# Nanobody changes against a Spiroplasma EIIA component

The target is the PTS system lactose-specific EIIA component from Spiroplasma: MNDRVEGKKYVKKKRNNIKGLELVAYAGEARSLIMECINNAKNNDFEKIDELMKEAEELLNQAHRSQADMLFEEAKEEYNEITLTIIHGQDHLMTTLLLKDLAYNLIEFWKKQKKWLELF

The starting nanobody, numbered sequentially along its chain, is: DVQLVESGGGLVQPGGSLRLSCAYSGSLGYGAEIDWYRQAPGKERELVAGIVVLRGYPADSTNYADSVKGRFTISRDSAKNTVYLQMNSLKPEDTAVYYCNAVFYRRGKLYDYWGQGTQVTVSS

This is the structural model for those sequences.
């Protein structure tokens, strides 16, 4: 009796873990691109930043779509158990969105610093 | 590509202990679930224990089948790219081939890899 219920529980938990892994992958890949932009700006290399940031934003849009799919499933009363993996995926997404906003400011800071140093 | 190699299987008496290792080569991306499954002769492969590993996060999420809770412990050593299954208080019912499985996403694609298995035999 418990084995049959336990078997279904494991399958559903693994499916929910896979949903969290998808969020982590999109957010992590976007974070890597944003960090590359920050590092390039720090080294006075601004050539690829717009392209890399655009790519990062596309990855974040994909993460948002996956997140929205989970909300749609919840609204259908196909309730998904919240797993630590989904929570970690959400944390990755939110911190990467914050990093994106901060990155634009850091890049502008380095652009202004470069112009200043070139005057002196 | 990822490759998984299991080791640590063998013959042990009831009540004994074994430690299985699953070494992986390659990148699992920003997060993966690594599971141990087992399959006894004539039976379906069953999930035994699983661990979710997230890049940059020290806390792992673990899960166990009821039949092994309190006896088996899954853990990892990130420096060695290895997941362990510590099996204590072994019973004849634990006799099976044990397989390591890794599942992760990379560039929008789901990957699902299996090792070749290691035999565990619990007998007097």

All structures and shifts in binding described here are computed predictions, and none has been checked by experiment.

1. The first candidate is E33Q+G56Y. In CDR1, E33 lies against target K14 and hydrogen-bonds to target N17, while G56 in CDR2 has no lasting contact. Predicted affinity is higher, and this becomes the parent. Q33 keeps both contacts and, along with binder D35, gains a hydrogen bond to target Y10, although binder Y37 loses its bond to K14. Y56 reaches target H92. The richer polar network, the added aromatic surface or both could be responsible.

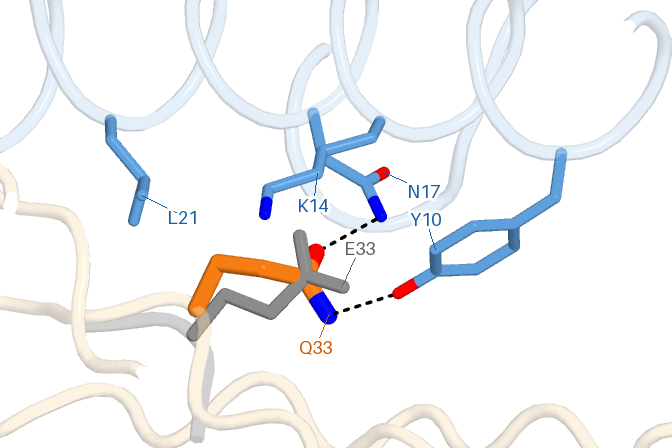
E33Q beside target Y10, K14 and N17, with the old side chain gray, the new one orange and target residues blue. Only one of the repeated predictions is pictured each time, with dashes for its possible hydrogen bonds; a bond that most other predictions lack is treated as absent in the text.

2. V52K+R106L+G108W alters a CDR2 valine resting on target N17 and T85, and two CDR3 residues that graze target E29, with G108 also brushing Y26. The predicted loss is large. The model cannot place this binder reliably, so any reason is tentative: lysine may bury a charge, or tryptophan may crowd a turn that needs glycine.

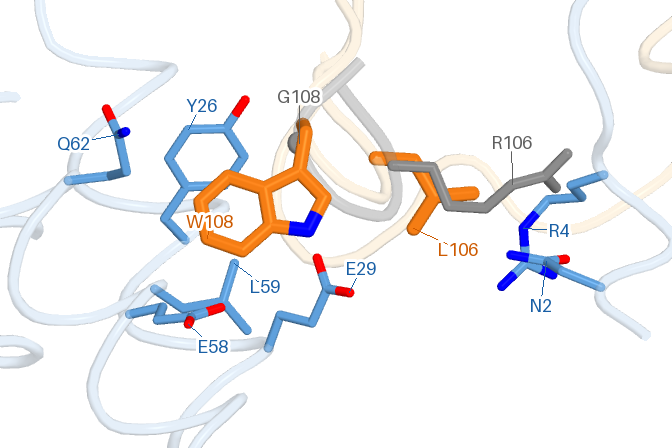
G108W and R106L near target Y26, E29 and L59.

3. In L54V+Y57L+Y105R, the outgoing L54 and Y57 both lean on target H88, and Y105 covers target I18 and E22. Predicted affinity is much lower. No dependable complex emerges. Trimming both partners of H88 may remove support for CDR2, but the arginine could equally be responsible.

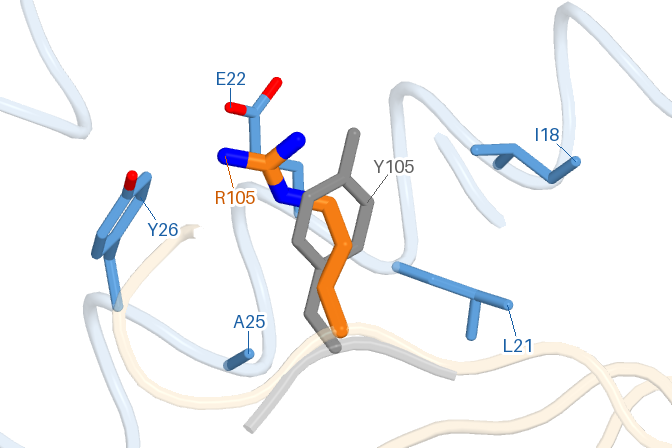
Y105R, overlaid on the parent's pose, near target I18, L21 and E22.

4. L54D+V103A+Y105Q replaces the leucine against target H88, the valine against target I18 and the tyrosine across I18 and E22. The result is a predicted gain, and all three changes pass into the new parent. D54 hydrogen-bonds to H88 and touches target L21, Q105 hydrogen-bonds to E22, and A103 makes little contact. Binder V52 and Y56 pick up target L21 and V24 respectively, and Y37 regains target K14, though R107 loses a backbone bond to target E29. Giving the histidine and glutamate polar partners plausibly helps, but no change is tested alone.

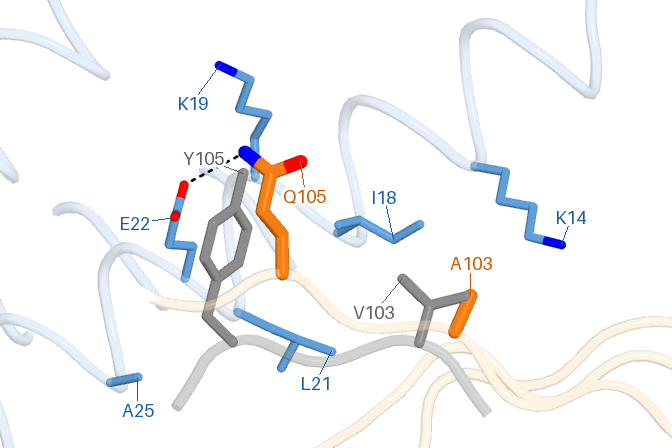
Y105Q and V103A near target K14, I18 and E22.

5. Q105Y+R107S acts on CDR3, where Q105 hydrogen-bonds to target E22, and R107 makes a backbone hydrogen bond to E22 and a salt bridge with target E29. Predicted affinity falls sharply. The restored tyrosine spreads over target I18, L21 and E22 without a hydrogen bond, and S107 has only a backbone bond to E29. The extra packing apparently cannot replace polar contacts with these glutamates.

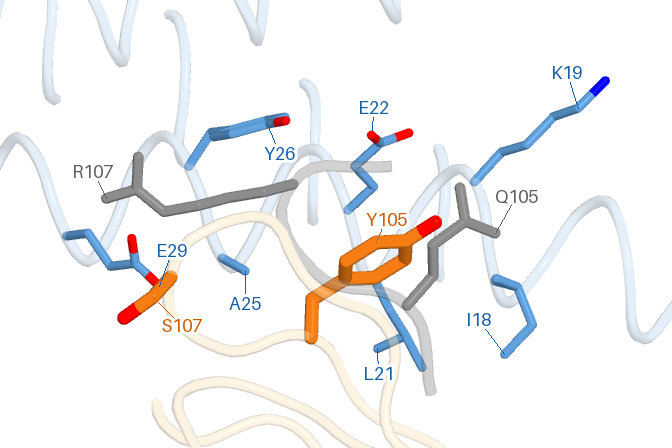
Q105Y and R107S with target I18, L21, E22 and E29.

6. Q33L+D35E changes two CDR1 residues that hydrogen-bond to target Y10. Q33 also bonds to target N17, and D35 forms a salt bridge with target K14. A large predicted loss follows, with no trustworthy binding geometry. Leucine cannot supply glutamine's side-chain hydrogen bonds, and the longer acid may fit less well despite its unchanged charge.

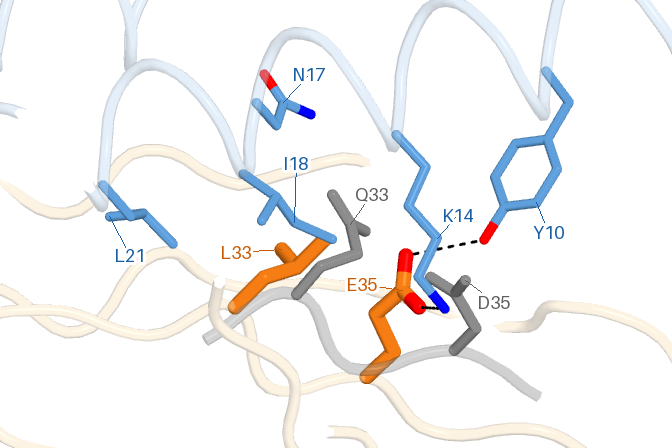
Q33L and D35E beside target Y10, K14 and N17.

7. D35E+D54T+R107K spans all three loops, where D35 holds target Y10 and K14, D54 meets target L21 and H88, and R107 engages target E22 and E29. Predicted affinity is far lower. E35 preserves the aspartate's contacts, but T54 loses the H88 hydrogen bond, and K107 makes backbone bonds to target E22 and Y26 without the E29 salt bridge. The missing interactions make positions 54 and 107 the likelier causes.

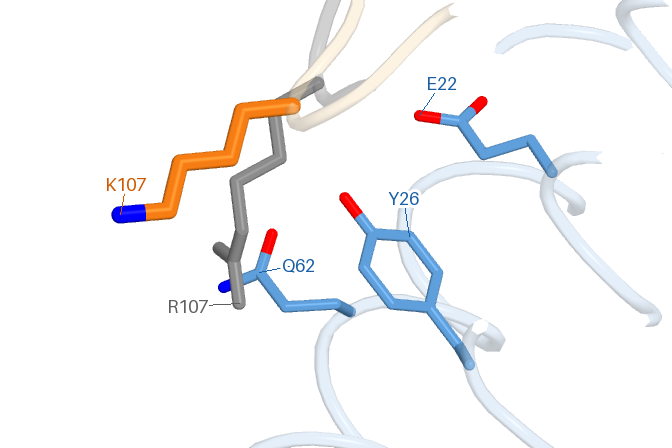
R107K near target E22, Y26 and Q62, with the parent overlaid on the candidate's pose.

8. Q33I+D35T+Y57D replaces the CDR1 pair facing target Y10, K14 and N17, together with the tyrosine lying on target H88. The candidate shows a steep predicted loss, and its placement is uncertain. Isoleucine offers no side-chain hydrogen bond and threonine no charge for K14, so the polar network probably suffers. Losing the aromatic ring may add to the cost.

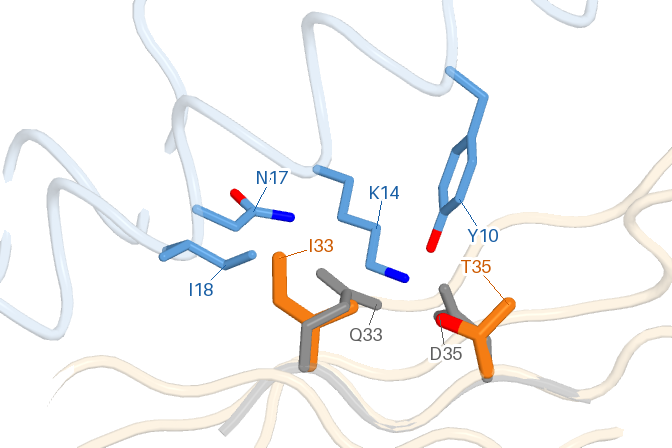
Q33I and D35T, set on the parent's pose, with target Y10, K14 and N17.

9. D35R+Y56E reverses the charge paired with target K14 and puts an acid where tyrosine contacts target V24 and H92. Predicted affinity drops heavily. The binder docks differently, with R35 against target A75 and E56 lacking any stable partner. Repulsion from K14 and the loss of aromatic packing could each disfavor the parent's arrangement.

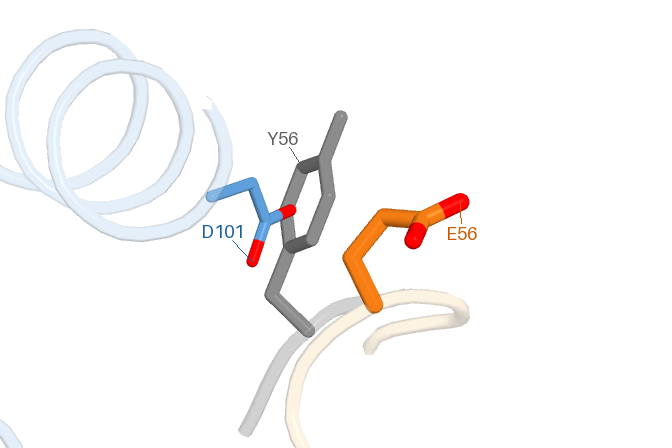
Y56E and target D101, with the parent superposed on the candidate's pose.

10. D35T+N101V changes two partners of target K14: the salt-bridging D35, which also bonds to target Y10, and the hydrogen-bonding N101. There is a large predicted loss. No convincing complex is available to inspect, but the lysine would presumably lose both a countercharge and a hydrogen-bond acceptor, making it costly to bury.

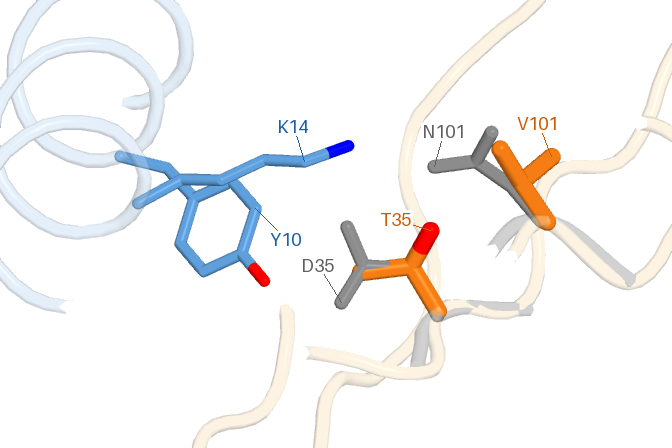
D35T and N101V, placed on the parent's pose, beside target Y10 and K14.

11. In Y30I+V52A, the outgoing CDR1 tyrosine lies across target V24, A25 and G28, and the valine touches target N17 and L21. Predicted affinity is much lower. I30 retains only A25, and A52 only L21, while binder Y37 and Y56 lose target K14 and V24 respectively. The smaller side chains probably leave this helix face poorly covered.

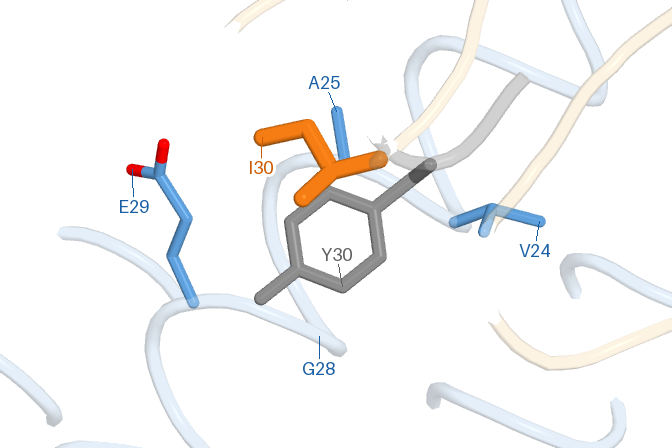
Y30I alongside target V24, A25 and G28.

12. Y30W+Y57S+R107P enlarges the ring on target V24, A25 and G28, removes the one on target H88, and replaces the arginine engaging target E22 and E29. The predicted loss is substantial. W30 covers the same residues, but S57 scarcely reaches H88. P107 sits against target Y26, E29 and L59 without arginine's polar bonds, and binder Q105 loses its hydrogen bond to E22. These losses seem a better explanation than the tryptophan.

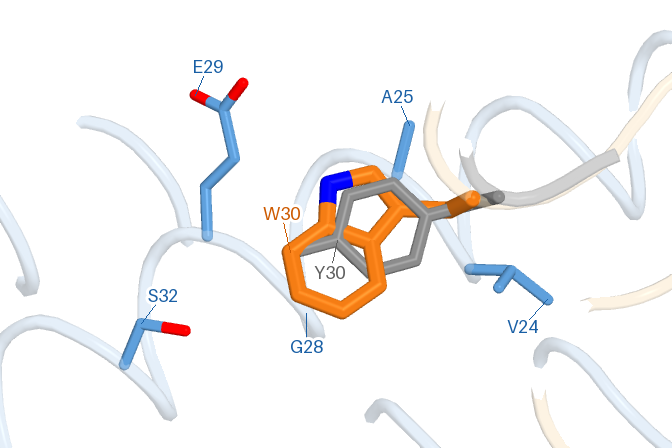
Y30W alongside target V24, A25, G28 and S32.

13. Q105N+R107K shortens the amide bonded to target E22 and substitutes lysine for the arginine bridging to target E29. Predicted affinity is lower. N105 touches target I18 and E22 without hydrogen-bonding, and K107 only skims E22 and target Y26. Keeping an amide and a positive charge is apparently insufficient, which suggests that reach and geometry matter too.

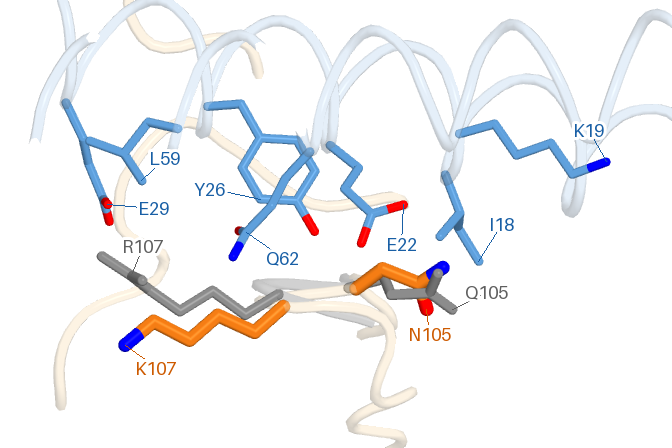
R107K and Q105N near target I18, E22, Y26 and E29.

14. V52Y+D54Y+F104L puts tyrosines where V52 meets target N17 and L21 and where D54 meets L21 and H88. It also replaces F104, which just brushes target I18. Predicted affinity is far below the parent's, and the binding mode is unresolved. The two rings may be too bulky for the space beneath CDR2.

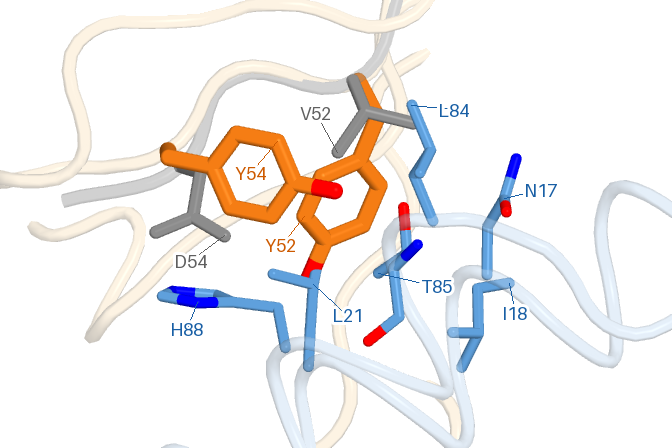
V52Y and D54Y, overlaid on the parent's pose, among target N17, L21, T85 and H88.

15. Q105Y+R107A exchanges the glutamine bonded to target E22 for tyrosine, and the arginine paired with target E29 for alanine. This gives a large predicted loss. The model settles on no reliable arrangement, but the outcome echoes candidate 5 and fits a need for polar partners at these glutamates.

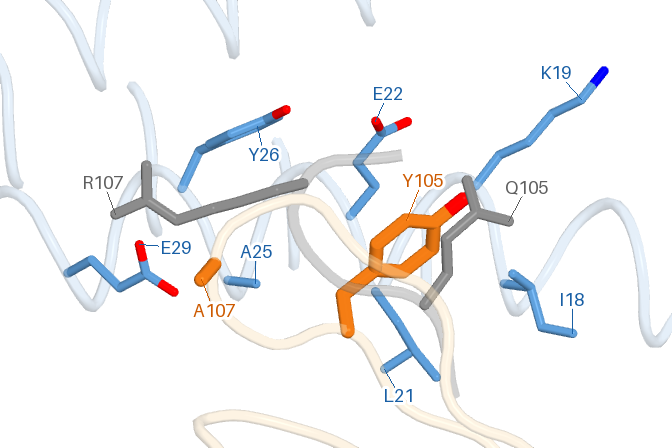
Q105Y and R107A with target I18, E22 and E29.

16. G31D+D35E+G108N changes a glycine grazing target L21, the aspartate holding target Y10 and K14, and a glycine with a backbone bond to target E22. Predicted affinity is sharply lower, and no contacts can be assigned with confidence. Since E35 keeps its partners in candidate 7, crowding or strain at the former glycines may contribute, though that does not clear the glutamate.

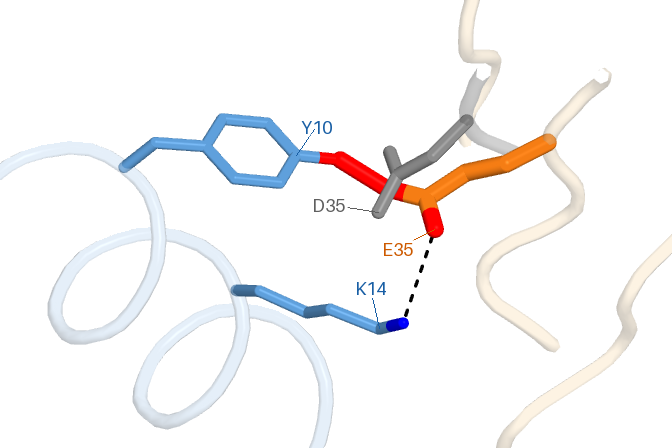
D35E beside target Y10 and K14.

17. D35W+Q105H introduces rings in place of the aspartate bridging to target K14 and the glutamine bonded to target E22. The predicted loss is large, and the complex is poorly defined. Tryptophan removes the charge and probably overfills a polar site, while histidine's share cannot be separated out.

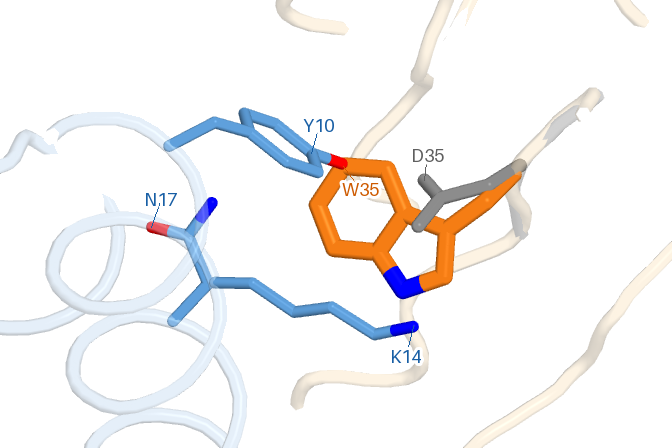
D35W, set on the parent's pose, near target Y10, K14 and N17.

The best design is candidate 4, which carries E33Q+L54D+G56Y+V103A+Y105Q. Its predicted affinity is far higher than the starting nanobody's, and its interface is modelled with moderate confidence. Its sequence is: DVQLVESGGGLVQPGGSLRLSCAYSGSLGYGAQIDWYRQAPGKERELVAGIVVDRYYPADSTNYADSVKGRFTISRDSAKNTVYLQMNSLKPEDTAVYYCNAAFQRRGKLYDYWGQGTQVTVSS

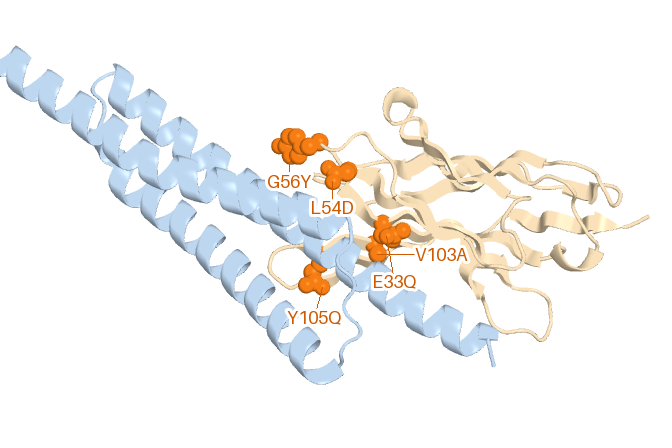
The whole final complex, with the target pale blue, the binder pale orange and side chains that differ from the start as orange spheres.

The predictions favor polar contacts of the proper reach combined with aromatic cover, although every candidate mixes changes and so individual roles remain inferences. Around target Y10, K14 and N17, they favor a short acid at binder position 35, supported by hydrogen bonds from Q33, Y37 and N101. In CDR3 they favor glutamine at 105 for target E22, arginine at 107 for target E29, and glycine at 108. Binder Y30, Y56 and Y57 lay rings over target V24, A25, G28, H88 and H92, while compact V52 and D54 meet target L21, with the aspartate also hydrogen-bonding to H88.

The predictions argue against bulky residues at binder positions 52 and 54, smaller ones at 30 and 57, and hydrophobic replacements for the partners of target K14. Every candidate that replaces binder D35 or R107 has lower predicted affinity, even when the charge is kept.